# Mutating a nanobody against a YCII-related protein

The target was a YCII-related domain-containing protein from Alphaproteobacteria, or possibly one domain of it.

Target sequence: MPMFAFICRDGGDKSEARRTHLIEHLRYVESIVDHMVVGGPCPPTAPFDLRQFEASLMVYKAETMSQARELLENDPYYKNKIWDSVETLLFNPVAGTYIGGTTWDIVDGQMIRKANAQTAE

Starting nanobody: QVQLQESGGGLVQAGGSLRLSCAASRSGVIMLLVNWYRQPPGMQRELVATIFGPFNTYYADSVKGRFTISRDRARNTVYLQMNSLKPEDTGVYYCNAEVVDFEEDDLGEYWGQGTQVTVSS

Here is the predicted structure of the unmutated complex.
């Protein structure tokens, strides 16, 4: 099933609005979690401050881009204009601890694809 | 009403270890963002370590490699494992958390009372 990544940027300090809608947002995410690959807030790195966020990264699995976008647009953070801009990417995960390592091996200097590589979970 | 309770402080010789605990006073709450601060004698309070979400941890440079922050979600408790303790680690250690109360639909910031850590040379 295709995966779609959304980089959802606040475009300014939305800390109070995020707090106001947090519980509503968490309940929504819970209701659609079977469609979510990974998601979460992105705090600033300079200076580091975990009470502020610049963005959210939201990755859904869906049959189409339109279906993935519907999942995003029903989020209370989208509906309440917390996210100023959204960048959309079709995403093909090929390596990482969330997918059980790599989808390949290197044997005698040659890359060999693992048969029917599966995501961890 | 939510309260945070620290425990596990005490007197230890240099090179020793302690584990601090921070627990929320009641069920039905989740600690989202948890910080450990310390206040050395005669100095201002300083950030020591942070955990947010299931995977992200940050440490002050002075404690990297020696301290580990972790959480036990079943016990709603956050730990600070402090190894290779130095006299410079002496101070009052405070737990600080953003806490979601799903029963009251409330988000708040809370501080514990502090726990004394004394490292003798």

Because the structures were modeled rather than measured, every effect on binding should be read as a prediction. Numbering runs sequentially along each chain and follows no antibody scheme.

The site had a helical face and a loop face. The binder's third complementarity-determining region, CDR3, lay against the target's helical residues R19, L22, I23, L26 and R27. CDR1 and CDR2 met the target's loop residues F48, L50, R51 and Y98, and CDR3 also made polar contacts with target R51.

Each trial mutated the template, meaning the best binder so far, which at first was the starting nanobody. Only an improved variant replaced it.

## Trial 1: N35Y + Y58M + E109Y

Binder N35 grazed target R51, Y58 rested on target F48, and E109 formed a salt bridge with target R51. Under N35Y + Y58M + E109Y, predicted affinity hardly moved, and the template stayed.

Both new tyrosines packed against target R51 and hydrogen-bonded to it, with Y109 also reaching target R19. M58 covered target F48 and L50. These contacts may have offset the lost salt bridge.

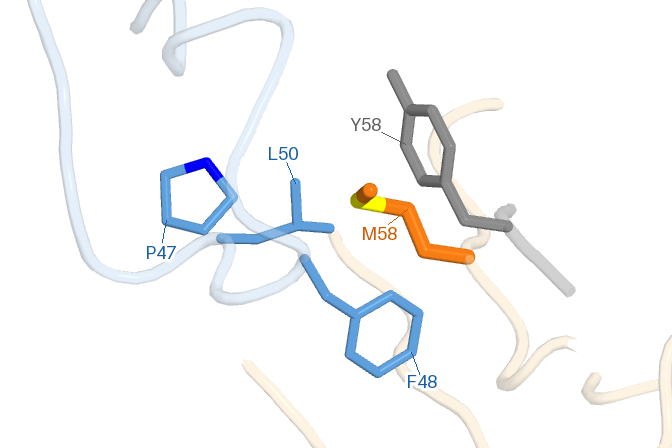
Y58M beside target P47, F48 and L50, with the old side chain gray, the new one orange and target residues blue. Each close-up shows one of several predicted models, with close polar atoms joined by dashes; the text counts only contacts that most of the models share.

## Trial 2: N35S + Y58W + D106I

Binder N35 and D106 only brushed target R51 and I23, respectively, while Y58 contacted target F48. The N35S + Y58W + D106I variant was predicted to be neither appreciably stronger nor weaker than the template, and was set aside.

S35 and I106 remained peripheral. W58 spanned target F48 and L50, and binder N56 also met that leucine, but E109 lost its bridge to target R51. Gains and losses perhaps canceled.

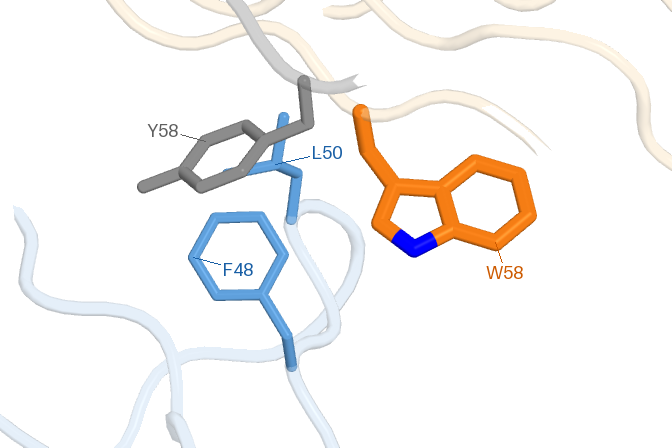
Y58W beside target F48 and L50.

## Trial 3: F55D + F102Y

Binder F55 leaned on target Y98. F102 lay against target I23 and L26 and made a backbone hydrogen bond to target R27. Compared with the template, F55D + F102Y was predicted to bind far more weakly.

No reliable pose emerged, so the new contacts were unknown. Both mutations added polarity to nonpolar contacts, and either could have been costly, since burying a polar group strips it of water.

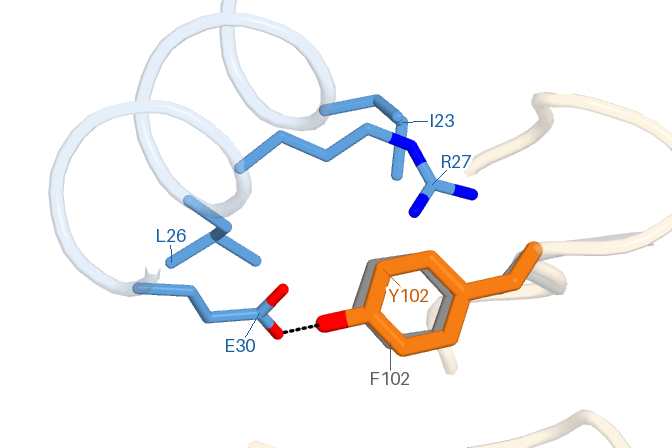
F102Y with target I23, L26, R27 and E30.

## Trial 4: V100W + D106L + E109I

Binder V100 packed against target I23, which D106 just reached, and E109 paired with target R51. Under V100W + D106L + E109I, computed affinity fell sharply.

The variant could not be placed with confidence. Tryptophan may have been too bulky for the valine's place against the helix, although the removal of a charge partner for target R51 could also have contributed.

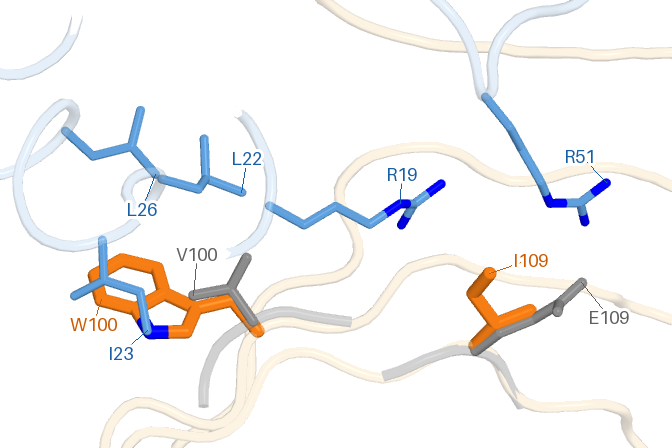
V100W + E109I laid onto the template's pose, with target R19, L22, I23, L26 and R51.

## Trial 5: E98D + L107F

Binder E98 formed salt bridges with target R19 and R51, and L107 sat on target R19 and L22. The E98D + L107F variant, built from the template, was the stronger predicted binder and became the new template.

The shorter D98 bridged only to target R51, and both D98 and E109 now packed against that arginine. F107 kept the leucine's partners. Its flat ring may have covered them better while aspartate concentrated on one arginine, but the two effects were not separated.

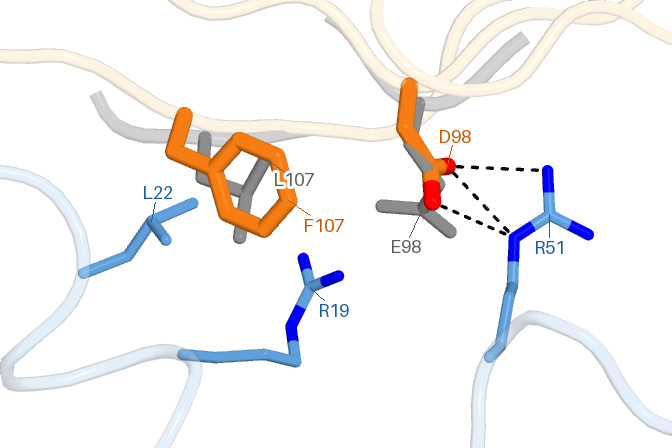
E98D + L107F with target R19, L22 and R51.

## Trial 6: L33Y + E109D

Binder L33 contacted target L50 and R51, while E109 both packed and paired with target R51. Set against the template, L33Y + E109D bound more weakly in the prediction and was dropped.

Y33 added a contact with target F53, and D109 kept the salt bridge but lost the packing. The shorter acid or the bulkier ring may have fitted less well, despite the extra contact.

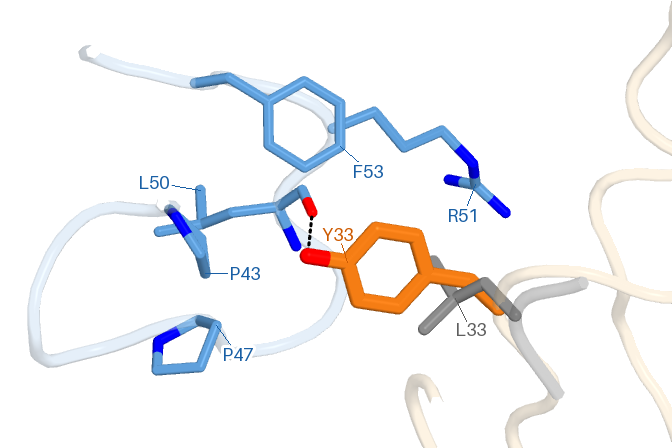
L33Y among target P43, P47, L50, R51 and F53.

## Trial 7: N35E + Y58L + V100Y

In this template, binder N35 skimmed target R51, Y58 met target F48, and V100 rested on target L26. Under N35E + Y58L + V100Y, predicted affinity dropped steeply.

There was no dependable pose to inspect. As in trial 4, a large aromatic had replaced V100, suggesting limited room there, though both variants carried other mutations.

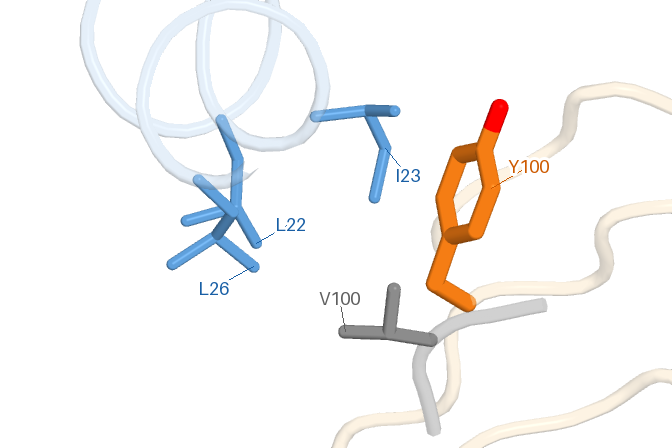
V100Y near target L22, I23 and L26.

## Trial 8: F52Y + F102A

Binder F52 nestled against target P41, L50 and F53. F102 covered target I23, L26 and R27 and retained its backbone hydrogen bond. Built from the template, F52Y + F102A was by far the weaker predicted binder.

Its placement was uncertain. Alanine removed a broad hydrophobic surface from the helical contact, a plausible cause, but this trial alone could not exclude the added hydroxyl at binder position 52.

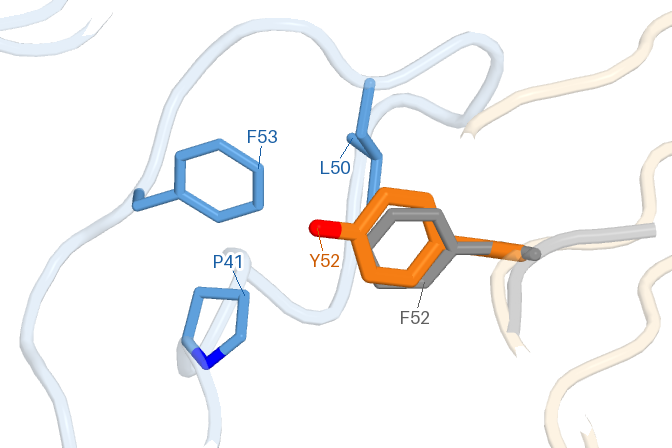
F52Y with target P41, L50 and F53.

## Trial 9: I30L + F55M + D106K

Binder I30 had no lasting target contact, F55 lay on target Y98, and D106 grazed target I23. The I30L + F55M + D106K variant and the template were predicted to bind about equally, so the template remained.

Neither L30 nor M55 held a steady contact, K106 stayed marginal, and binder F102 lost its packing against target I23. The tolerated charge reversal suggested that position 106 contributed little.

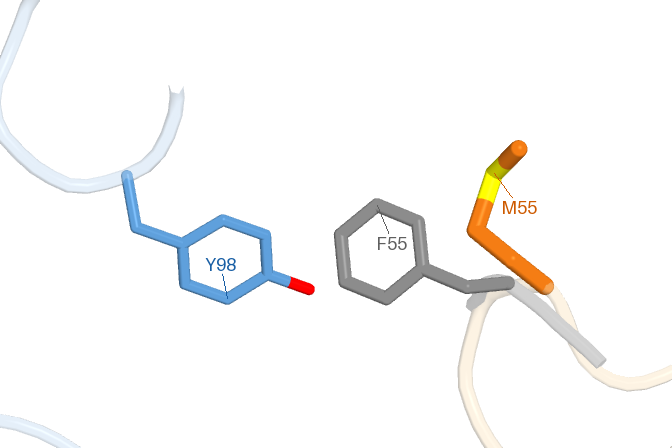
F55M near target Y98.

## Trial 10: F52Y + P54A + F55M

Within CDR2, F52 touched target P41, L50 and F53, P54 had no regular partner, and F55 met target Y98. Under F52Y + P54A + F55M, predicted affinity moved upward, and all three mutations entered the template.

Y52 packed only against target L50, A54 brushed target Y98, and M55 had no persistent contact. These sparser contacts did not explain the gain, though replacing proline might have relaxed the loop. The tolerance of Y52 here pointed to F102A as the likelier liability in trial 8.

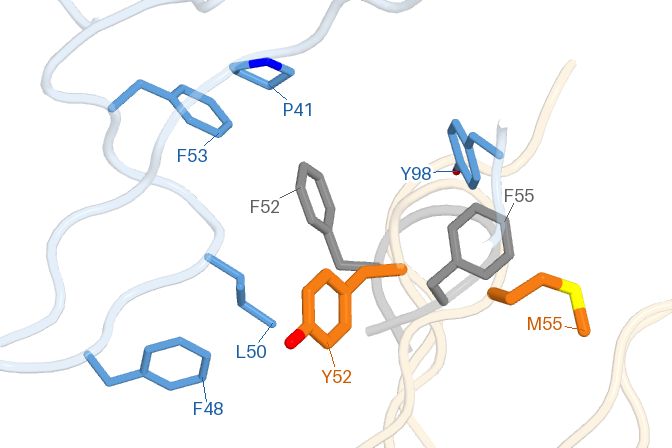
F52Y + F55M with target P41, F48, L50, F53 and Y98.

## Trial 11: I30L + N56S + N96Q

Binder I30 and N56 lacked consistent contacts, whereas N96 hydrogen-bonded to target R51. The I30L + N56S + N96Q variant was built from the template and, as the stronger predicted binder, replaced it.

Q96 kept the hydrogen bond, L30 just reached target L26, and S56 remained unengaged. Binder Y52 gained target P41 and F53, and Y58 gained target L50, while E109 lost its packing against target R51. The longer amide may have preserved its bond while letting CDR2 settle, but no mutation was tested alone.

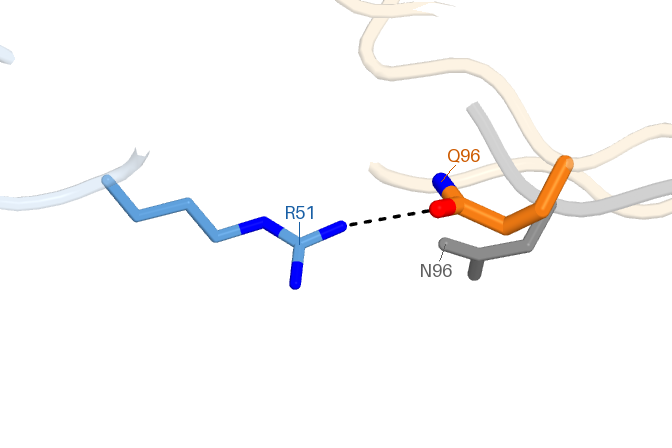
N96Q beside target R51.

## Trial 12: N35H + F107I + E109K

Binder N35 lightly touched target R51, F107 covered target R19 and L22, and E109 bridged to target R51. Relative to the template, N35H + F107I + E109K was predicted to bind much more weakly.

H35 packed against target R51, I107 shifted to target L22 and I23, and K109 put a positive charge near target R19. Binder L33 lost target L50, M55 lost a contact it had made with target Y98 in the template, and Q96 lost its hydrogen bond. Charge repulsion probably contributed, as may the missing ring.

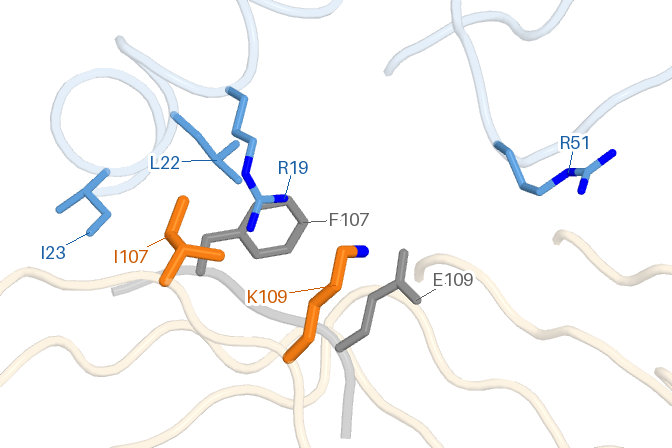
F107I + E109K with target R19, L22, I23 and R51.

## Trial 13: Y52E + Y58S + D101E

Binder Y52 lay against target P41 and F53, Y58 covered target F48 and L50, and D101 skimmed target I23. Under Y52E + Y58S + D101E, modeled affinity moved far downward.

No trustworthy pose resulted. Exchanging two aromatic rings for an acid and a small polar residue presumably left the target's hydrophobic loop surface poorly covered.

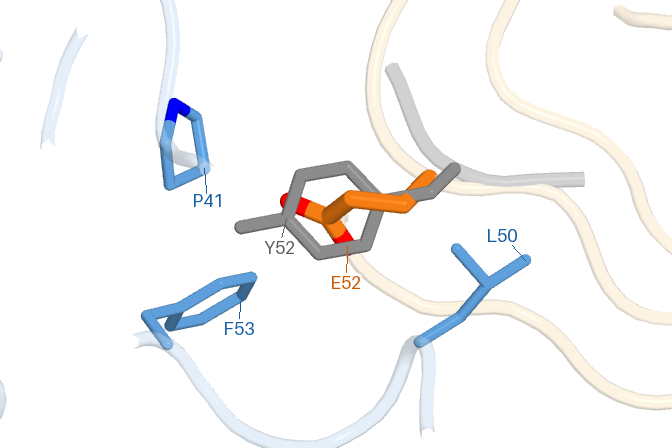
Y52E near target P41, L50 and F53.

## Trial 14: Y52K + D98E

Binder Y52 rested on target P41 and F53, and D98 paired with target R51. Made from the same template, Y52K + D98E was a much weaker binder in the prediction.

Its contacts could not be assigned reliably. Charges of both signs at position 52 had now accompanied large losses, consistent with nonpolar surroundings, although restoring E98 could also have mattered.

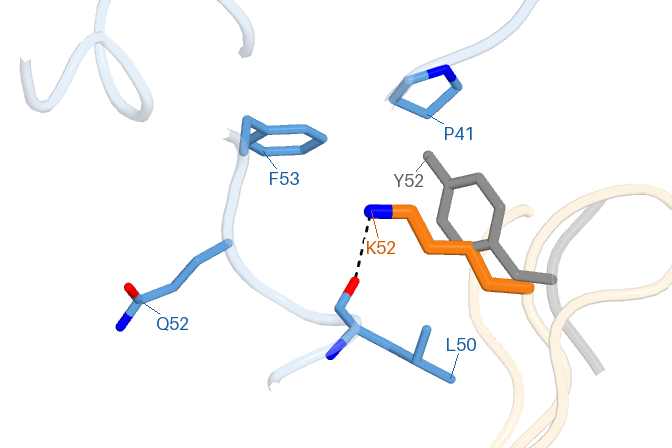
Y52K with target P41, L50, Q52 and F53.

## Trial 15: L30T + Y58F + D98E

Binder L30 brushed target L26, Y58 spanned target F48 and L50, and D98 bridged to target R51. Against the template, L30T + Y58F + D98E was computed to bind far more weakly.

T30 made no steady contact, F58 kept both partners, and E98 bridged to target R19 instead. Binder L32, Y37 and S56 gained contacts with target L22, R51 and L50, respectively, but L33 lost target L50 and Q96 lost its bond to target R51. The longer acid may have disturbed the network around that arginine.

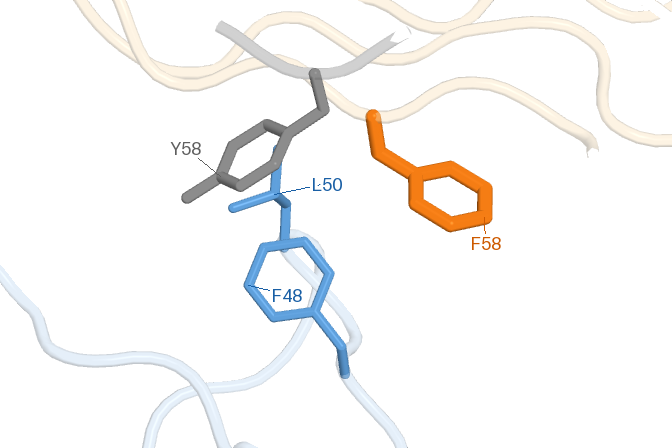
Y58F beside target F48 and L50.

## Trial 16: L33F + Y52W + D106I

Binder L33 contacted target L50 and R51, Y52 met target P41 and F53, and D106 grazed target I23. Under L33F + Y52W + D106I, expected affinity fell a long way.

F33 traded target R51 for F53, W52 moved to target P43 and L50, and I106 stayed peripheral. Binder D98 gained a bridge to target R19, and F107 reached target I23. Two enlarged side chains may have competed for the same limited space.

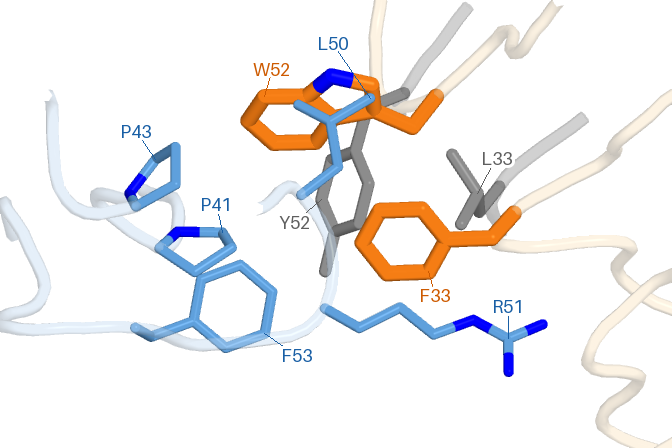
L33F + Y52W among target P41, P43, L50, R51 and F53.

## Trial 17: M55F + S56N + F107L

Binder M55 lay on target Y98, S56 had no stable partner, and F107 covered target R19 and L22. M55F + S56N + F107L restored three starting residues and was predicted to bind far less tightly than the template.

F55 and N56 only brushed target Y98 and L50, respectively. L107 kept the ring's partners, and D98 added a bridge to target R19. The contacts explained little, but together with trials 5 and 12 the result suggested a preference for phenylalanine at 107.

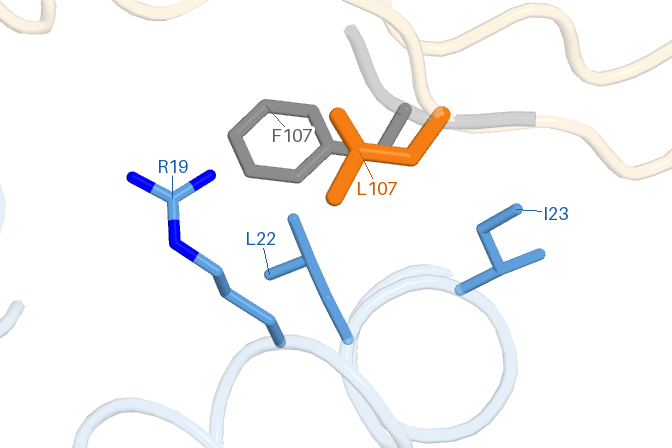
F107L with target R19, L22 and I23.

## The resulting design

The best design came from trial 11 and carried I30L + F52Y + P54A + F55M + N56S + N96Q + E98D + L107F. It was predicted to bind far better than the starting nanobody, and its interface was modeled with confidence.

Final sequence: QVQLQESGGGLVQAGGSLRLSCAASRSGVLMLLVNWYRQPPGMQRELVATIYGAMSTYYADSVKGRFTISRDRARNTVYLQMNSLKPEDTGVYYCQADVVDFEEDDFGEYWGQGTQVTVSS

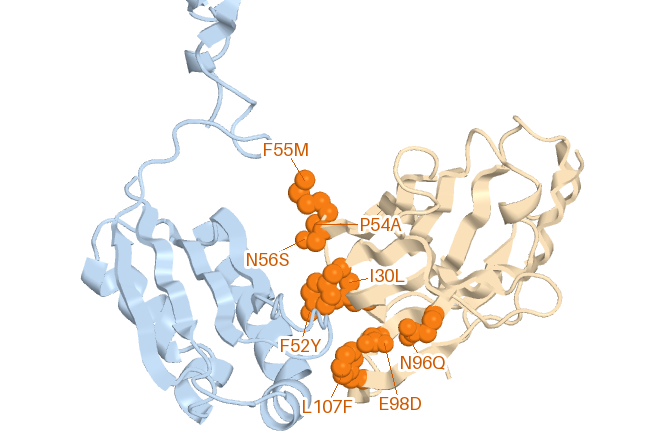
The final complex, with the target pale blue, the binder pale orange and side chains that differ from the start as orange spheres.

## What this target wants from a binder

Because mutations came in groups, preferences at single positions remain inferences. Around target R51, the predictions favored acids and a hydrogen-bonding amide, supplied by binder D98, E109 and Q96. Length appeared to matter, with aspartate preferred at 98.

On the helical face, they favored hydrophobic side chains of suitable size: F107 on target R19 and L22, compact V100 on target I23 and L26, and F102 on target L26. The backbone of F102 and the acid of D105 held target R27.

On the loop face, they favored L33 against target L50 and R51, an uncharged single ring at 52 against target P41 and F53, and Y58 over target F48 and L50, with M55 reaching target Y98. Position 58 had also tolerated methionine and tryptophan in the starting design.

The predictions argued against large aromatics at binder positions 33 and 100, charge or tryptophan at 52, replacement of F102 or F107, and a positive charge at 109 beside the target's arginines.